Target, a DUF503 domain-containing protein from Acidimicrobiia: MYASVLIVDLRLPLTDSLKAKRAAITPVLEGARRRHKVAVSEVGRQDDRRRSELAFATVASSEHQAREVLDAVERFVWSFPELEIVSSRRGWLEEEETS

Starting minibinder: SPEISDAELIAKVQNVIATIFAGGSVEEVKAALSEINVKQASDEQKKFVIKLFKFLVRYNLVPKELLDALRDFVRDLRHN

Backbone model:
């Protein structure tokens, strides 16, 4: 079993309120969840109308599946022209081998 | 009791993570945790689940309100 997390730090240069930010990131979160069956959340910068930190997490039976899912999610986030990806980072966990 | 499959465990653990990320209440997260068949999990499966929840905490992906529920579940998992 494998787990992977993608954390994306976003800039939203055209949003001028927290309500407008929420409207801009909701399609990203809900779209990723539906398309790629990942857990999704805003995990940072909740009080900044021009920034957002999003997390996407998956557990899979194979390393390849876990990597492909998050690669697809990152490409999906890139598809939103109003968002600028400032940085991304990944965490990886695999089942511990015995012996 | 027969061991649960990795696929069954993955589905239940993914549901716990999804519930946490969706802003689920303590009660909703406990309900999701209760669906994990701890007595049927292998030692390797238990170790993975423990490491996974600690990994989520290390990445600050778990709201403070839920830390006690996860800690209690990990304790139960280690003792079964």
């Amino acid at each position: 079993m494998y787990a992977s997390v993608l954390i994306v730090d976003l800039r939203l240069p055209l949003t001028d309120s927290l309500k407008a930010k929420r409207a801009a990131i909701t399609p990203v979160l809900e779209g990723a969840r539906r398309r790629h069956k990942v857990a999704v959340s805003e995990v940072g910068r909740q009080d900044d109308r021009r920034r957002s930190e999003l997390a996407f997490a998956t557990v899979a039976s194979s390393e390849h599946q876990a990597r492909e899912v998050l690669d697809a999610v990152e490409r999906f986030v890139w598809s939103f022209p109003e968002l600028e990806i400032v940085s991304s980072r990944r965490g990886w966990l695999e089942e511990e081998e015995t012996s | 009791s027969p061991e649960i499959s990795d696929a069954e465990l993955i589905a239940k653990v993914q549901n716990v993570i999804a519930t946490i990320f969706a802003g689920g209440s303590v009660e909703e997260v406990k309900a999701a945790l209760s669906e994990i068949n701890v007595k049927q999990a292998s030692d390797e499966q238990k170790k993975f689940v423990i490491k996974l929840f600690k990994f989520l905490v290390r990445y600050n992906l778990v709201p403070k309100e839920l830390l006690d529920a996860l800690r209690d579940f990990v304790r139960d998992l280690r003792h079964n």

All structures and binding changes below are computed predictions, and none has been confirmed by measurement.

## Variant 1: A22V and L61A

Problem: The binder's Ala22, in helix 1, grazes target Val40, and its loop residue Leu61 rests on target Val43. Do A22V and L61A weaken predicted binding?

Solution: Yes, greatly. Val22 still only grazes Val40, while Ala61 has no lasting contact. Losing leucine's nonpolar reach is the likelier cause, though neither mutation is tested alone.

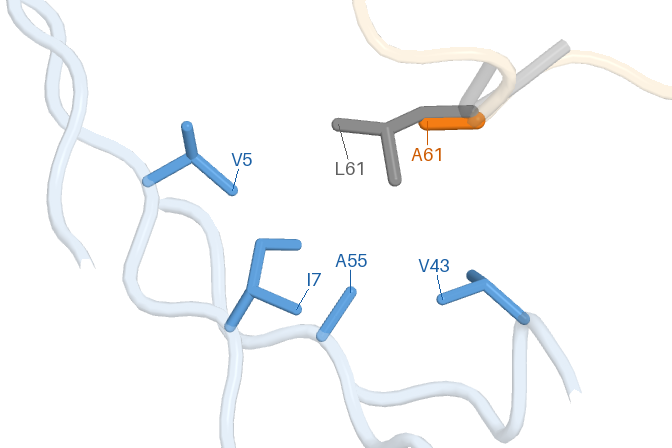
L61A near target Val5 and Val43, with the old side chain gray, the new one orange and target residues blue. The close-ups each come from a single predicted structure, whose polar contacts are dashed; only those that persist from model to model count as bonds in the text.

## Variant 2: F21L and L61E

Problem: Binder Phe21, in helix 1, covers target Ala39, Val40, Ser41, Ala55 and Ala57, while Leu61 meets target Val43. Should F21L with L61E be avoided?

Solution: Yes, predicted binding drops sharply. No reliable pose emerges to explain it, but shrinking the ring and placing a charge beside valine could both hurt.

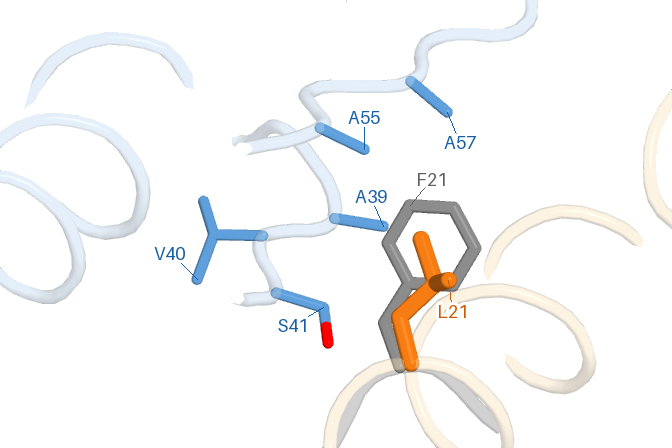
F21L laid onto the parent's pose, near target Ala39, Ser41 and Ala57.

## Variant 3: Q14V

Problem: Binder Gln14, in helix 1, hydrogen-bonds to the backbone of target Ala57 and Val59. Does Q14V make the modelled binder stickier?

Solution: No, far less sticky. Val14 touches only Val59. Its side chain cannot form hydrogen bonds and is probably too short to compensate through packing.

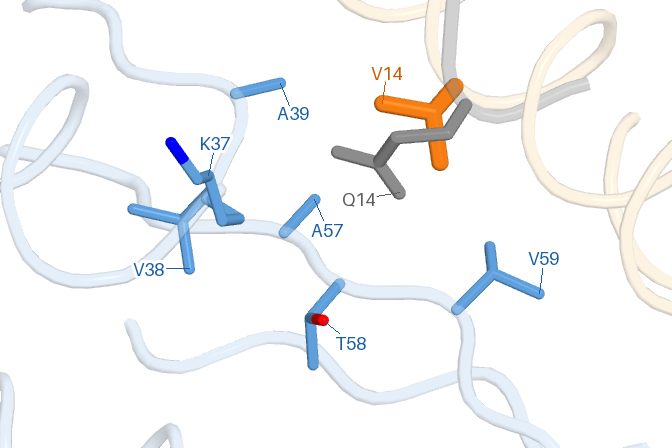
Q14V beside target Ala57, Thr58 and Val59.

## Variant 4: E44Y

Problem: Binder Glu44, in helix 3, only skims target Glu95 and Thr98. Should E44Y be considered a downgrade?

Solution: No, it is a predicted upgrade and becomes the parent sequence. Tyr44 hydrogen-bonds to the backbone of target Met1 and lies against Met1, Glu95 and Glu97. Binder Lys51 also gains a salt bridge to Glu95. A neutral ring probably suits this acidic stretch better than another negative charge.

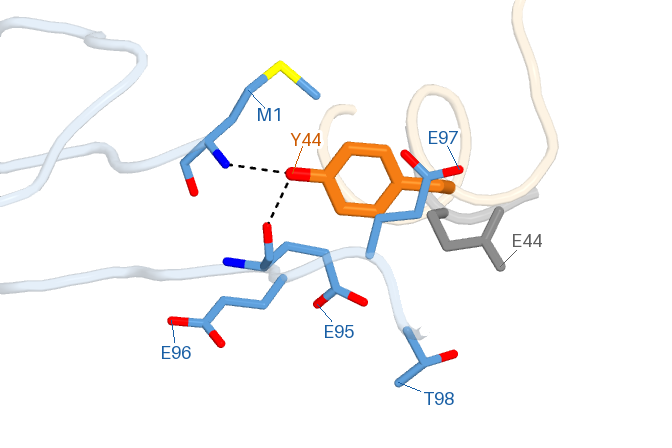
E44Y beside target Met1, Glu95 and Glu97.

## Variant 5: Y59V

Problem: Binder Tyr59, in helix 3, leans on target Val5 and Gly91. Frankly, is Y59V bad news for binding?

Solution: Yes, predicted binding suffers. Val59 makes no consistent contact, probably because it cannot span the gap to the target's strands as the ring does.

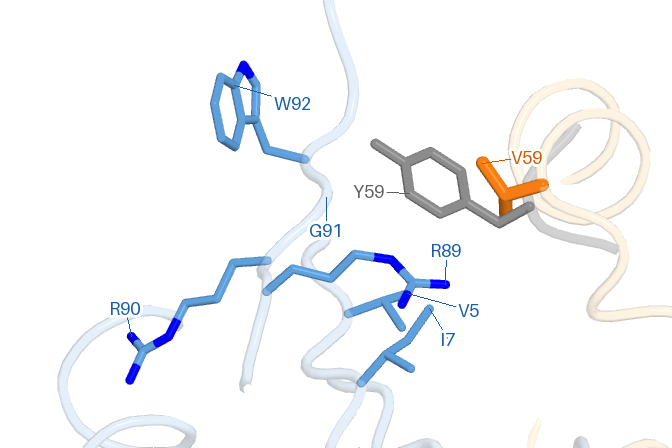
Y59V near target Val5 and Gly91.

## Variant 6: L52I and L61Y

Problem: Binder Leu52, in helix 3, touches target Leu93, while Leu61 meets target Val5 and Val43. Could L52I with L61Y cost the binder some grip?

Solution: Yes, the predicted grip loosens greatly. Ile52 adds target Ala3 and Val59, and Tyr61 trades Val43 for Ile7. Binder Lys51 loses its salt bridge. The new shapes may unsettle nearby packing, but the contacts do not clearly explain so large a loss.

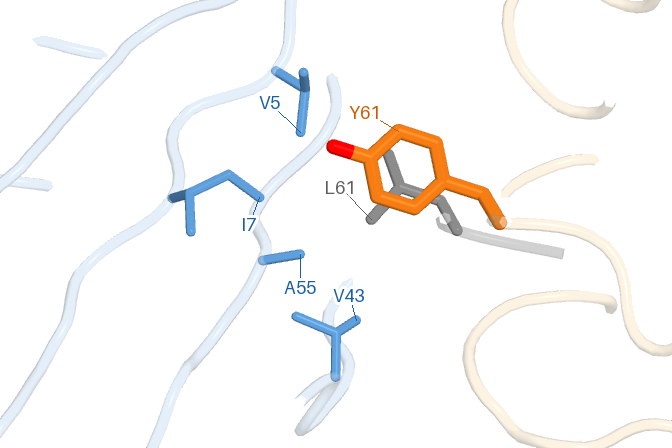
L61Y among target Val5, Ile7 and Val43.

## Variant 7: Y44E and L52A

Problem: Binder Tyr44 engages target Met1, Glu95 and Glu97, and Leu52 touches target Leu93. Do Y44E and L52A weaken predicted binding?

Solution: Yes, they do. Glu44 has no stable contact, and Ala52 only brushes target Ala3 and Leu93. Undoing the earlier tyrosine gain probably contributes, while alanine's share is unclear.

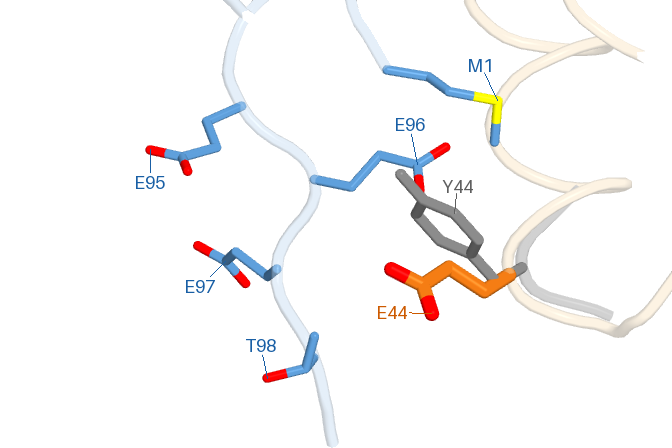
Y44E near target Met1, Glu95 and Glu97.

## Variant 8: F48V and L61V

Problem: Binder Phe48, in helix 3, nestles among target Met1, Tyr2, Val59 and Glu95, while Leu61 meets target Val5 and Val43. Should F48V with L61V be avoided?

Solution: Yes, computed binding falls steeply. The pose is too uncertain to read contacts from. Both mutations remove nonpolar bulk, which may leave gaps.

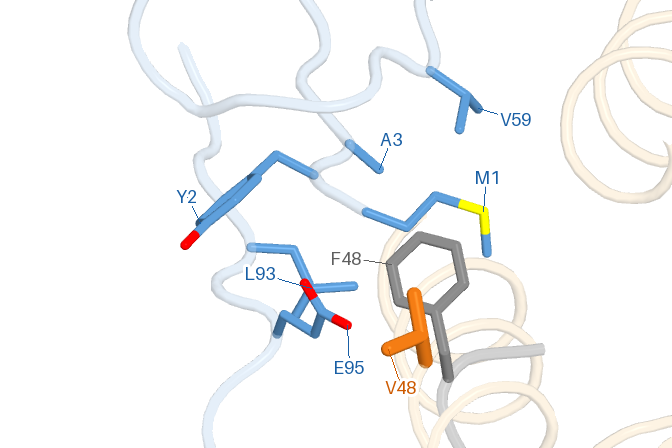
F48V near target Met1, Tyr2 and Val59.

## Variant 9: I17F and Y59Q

Problem: Binder Ile17, in helix 1, sits on target Ala39, and Tyr59 on target Val5 and Gly91. Do I17F and Y59Q make the binder stickier?

Solution: No, it is predicted to be much less sticky. Phe17 shifts to target Ala57 and Val59, while Gln59 keeps Val5 and hydrogen-bonds to target Arg89. Crowding by the new ring or loss of the old one may outweigh that bond.

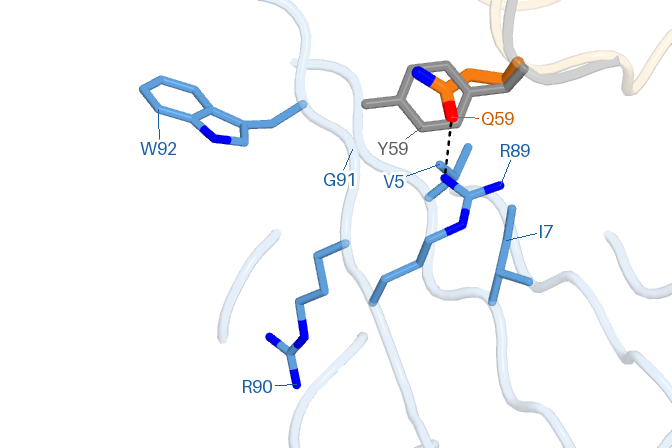
Y59Q beside target Val5, Arg89 and Gly91.

## Variant 10: F55R and L61M

Problem: Binder Phe55, in helix 3, covers target Val5, Gly91, Trp92 and Leu93, while Leu61 meets target Val5 and Val43. Is F55R with L61M a downgrade from the parent sequence?

Solution: Yes, a large predicted downgrade. No dependable pose results. Burying arginine's charge on a largely nonpolar patch is a plausible cause, though methionine may contribute.

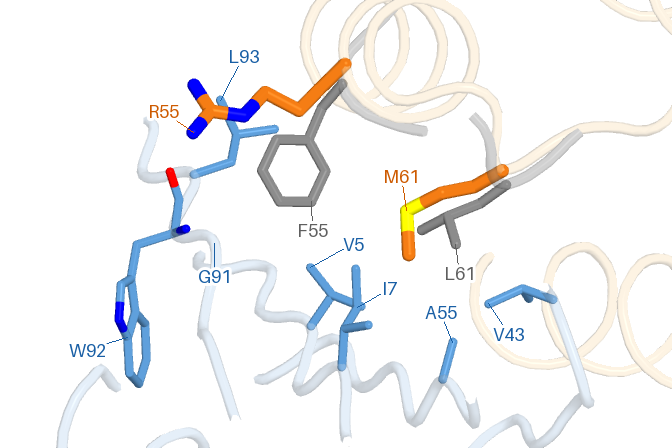
F55R and L61M laid onto the parent's pose, near target Val5, Val43 and Leu93.

## Variant 11: F21E

Problem: Binder Phe21 spans target Ala39 to Ser41, Ala55 and Ala57, and its backbone hydrogen-bonds to Ser41. Put plainly, is F21E bad news?

Solution: Yes, predicted binding suffers badly. Glu21 touches target Arg33, Ala39 and Val40 and bonds to Val40's backbone, but leaves Ser41, Ala55 and Ala57. These small side chains probably form a flat surface better suited to a ring than to a charge that prefers water.

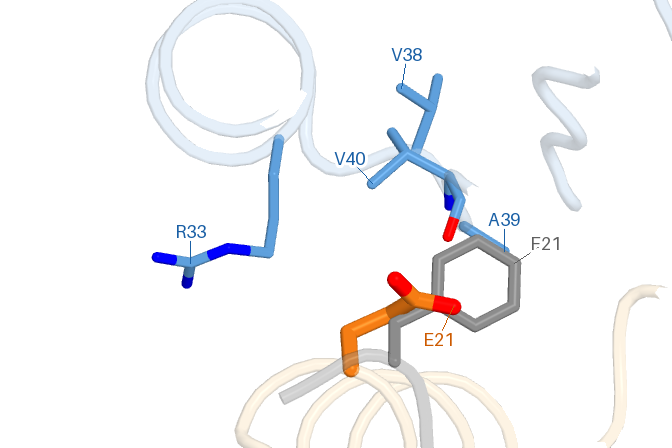
F21E near target Arg33, Ala39 and Val40, with the old binder laid onto the new pose.

## Variant 12: Q14M and K51R

Problem: Binder Gln14 bonds to the backbone of target Ala57 and Val59. Its Lys51, in helix 3, touches target Leu93 and forms a salt bridge with Glu95. Could Q14M with K51R cost some grip?

Solution: No, the predicted grip tightens, and this becomes the parent sequence. Met14 lies along target Val38, Thr58 and Val59. Arg51 keeps Leu93 and exchanges the salt bridge for hydrogen bonds to the backbone of target Glu94 and Glu95. Unlike valine, methionine may reach far enough to repay glutamine's lost bonds, but either mutation could drive the gain.

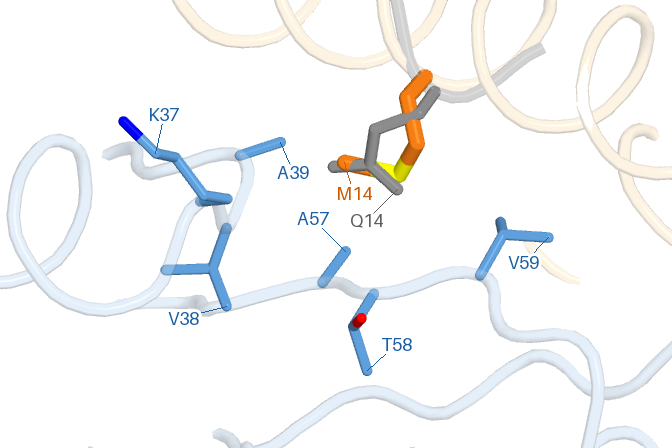
Q14M beside target Val38, Thr58 and Val59.

## Variant 13: D6R and I10T

Problem: In binder helix 1, Asp6 touches target Met1, and Ile10 contacts target Met1, Val59, Ala60 and Ser61. Do D6R and I10T weaken predicted binding?

Solution: Yes, severely. Arg6 still meets Met1, but Thr10 keeps only Val59, and binder Tyr44 lets go of Met1. The smaller, polar threonine may loosen this cluster, though the charge reversal could also matter.

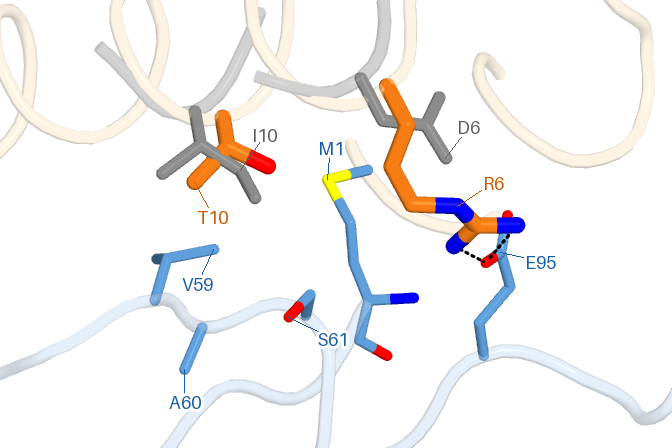
I10T and D6R near target Met1, Val59 and Glu95.

## Variant 14: I17A and F55E

Problem: Binder Ile17 touches target Ala39, while Phe55 covers target Ser4, Val5 and Gly91 to Leu93. Should I17A with F55E be avoided?

Solution: Yes, expected binding plunges. Without a trustworthy pose, contacts offer no explanation. Lost packing and another charge on the nonpolar patch are both plausible causes.

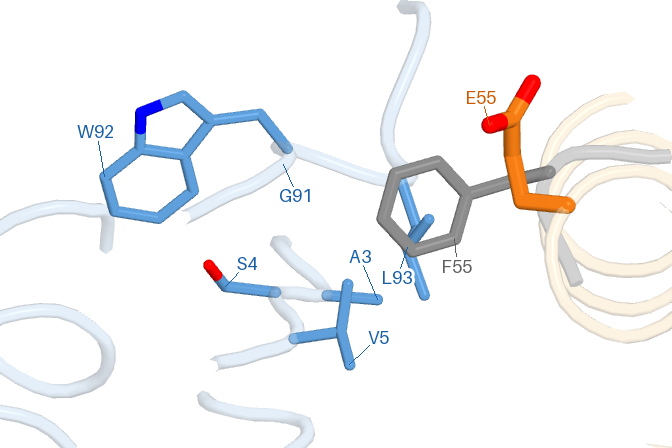
F55E near target Val5, Trp92 and Leu93.

## Variant 15: V13L and F55L

Problem: Binder Val13, in helix 1, meets target Val59, and Phe55 lies over target Ser4, Val5 and Gly91 to Leu93. Do V13L and F55L make the binder stickier?

Solution: Yes, it is predicted to be stickier and becomes the parent sequence. Leu13 only brushes Val59, while Leu55 keeps the ring's partners and adds target Ala3. Binder Arg58 gains a salt bridge to target Glu94. Leucine at 55 may let helix 3 settle better while staying nonpolar, though neither mutation is isolated.

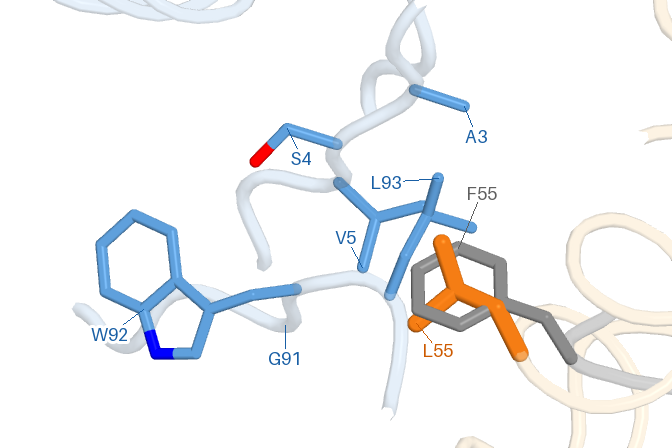
F55L among target Ala3, Val5 and Leu93.

## Variant 16: Q45R and L52G

Problem: In binder helix 3, Gln45 rests against target Met1 and Leu52 against target Val59. Honestly, is Q45R with L52G bad news?

Solution: Yes, modelled binding suffers heavily. Arg45 scarcely reaches Met1, Gly52 only skims target Leu93, and binder Arg58 loses its salt bridge. Glycine may leave a cavity and destabilize the helix, but arginine could share the blame.

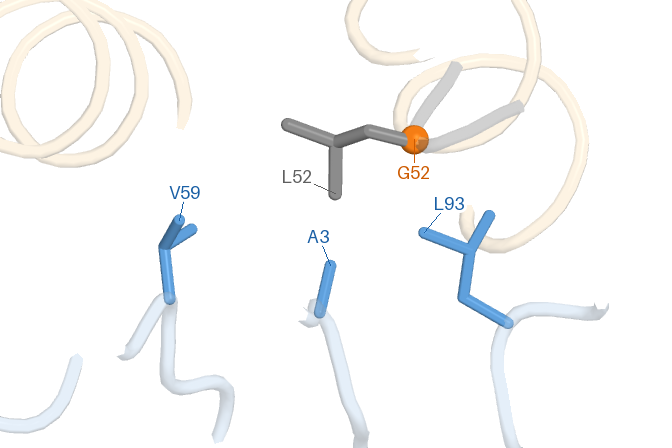
L52G near target Ala3, Val59 and Leu93.

## Variant 17: I10F and F48M

Problem: Binder Ile10 contacts target Met1 and Val59 to Ser61, while Phe48 contacts target Met1, Tyr2, Val59 and Leu93. Could I10F with F48M cost some grip?

Solution: Yes, the computed grip loosens greatly. Phe10 keeps the same partners, but Met48 retains only Met1, which loses contact with binder Asp6, Leu9 and Tyr44. Redistributing the bulk probably disrupts the enclosure around Met1.

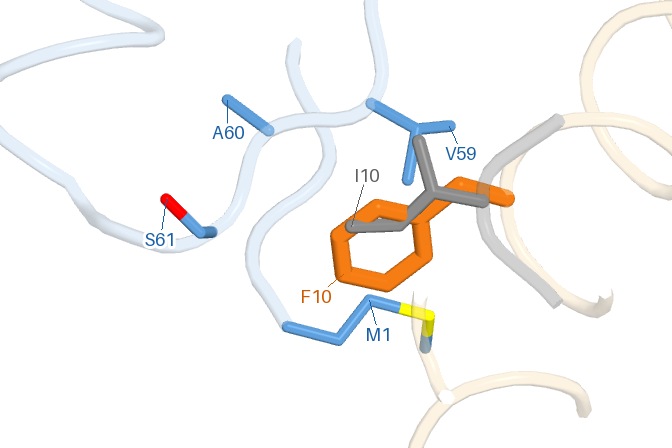
I10F beside target Met1, Val59, Ala60 and Ser61.

## Variant 18: I10A

Problem: Binder Ile10 bridges target Met1 and the stretch from Val59 to Ser61. Should I10A count as a downgrade from the parent sequence?

Solution: Yes, a predicted downgrade. Ala10 keeps Val59 and Ala60 but loses Met1 and Ser61, suggesting that a methyl group is too short to bridge them.

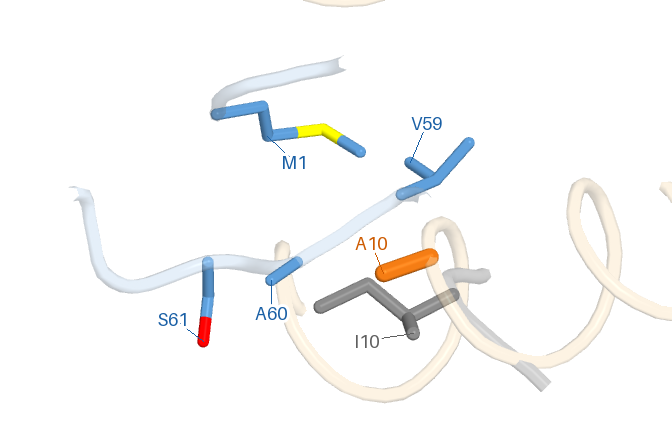
I10A near target Met1, Val59, Ala60 and Ser61.

## What this target wants

The best design is variant 15, which carries V13L, Q14M, E44Y, K51R and F55L and is predicted to bind far better than the start.

Final sequence: SPEISDAELIAKLMNVIATIFAGGSVEEVKAALSEINVKQASDYQKKFVIRLFKLLVRYNLVPKELLDALRDFVRDLRHN

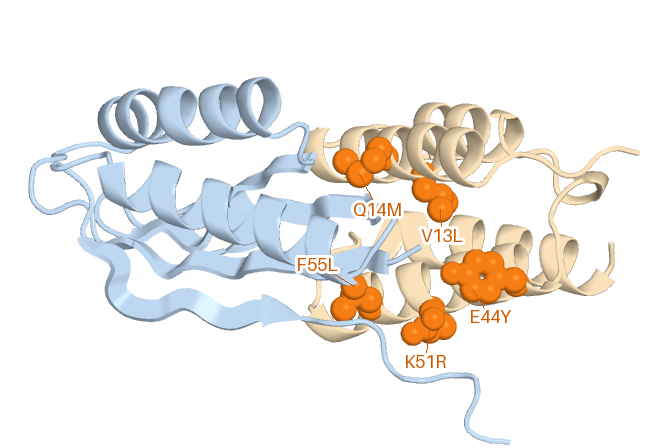
The final complex, with the target pale blue, the binder pale orange and side chains that differ from the start as orange spheres.

The predictions favor a largely nonpolar binder face laid across the target's strands. On helix 1, that means a medium-sized hydrophobic residue like Ile10, a long flexible one like Met14, and an aromatic ring at 21. On helix 3, they favor Tyr44 and Phe48 around target Met1, leucines at 52 and 55, and tyrosine's reach at 59, followed by Leu61 in the loop. Binder Arg51 and Arg58 add polar bonds where the target's acidic tail begins.

The evidence is most direct for Ile10, Phe21, Tyr44 and Tyr59, as the other preferences rest on paired mutations or contacts alone. The predictions argue against charges at 21 or 55, glutamate at 44, valine at 14, and trimming nonpolar anchors until they no longer reach. Extra bulk is no sure remedy, since variants with new rings at 10, 17 or 61 also fare poorly.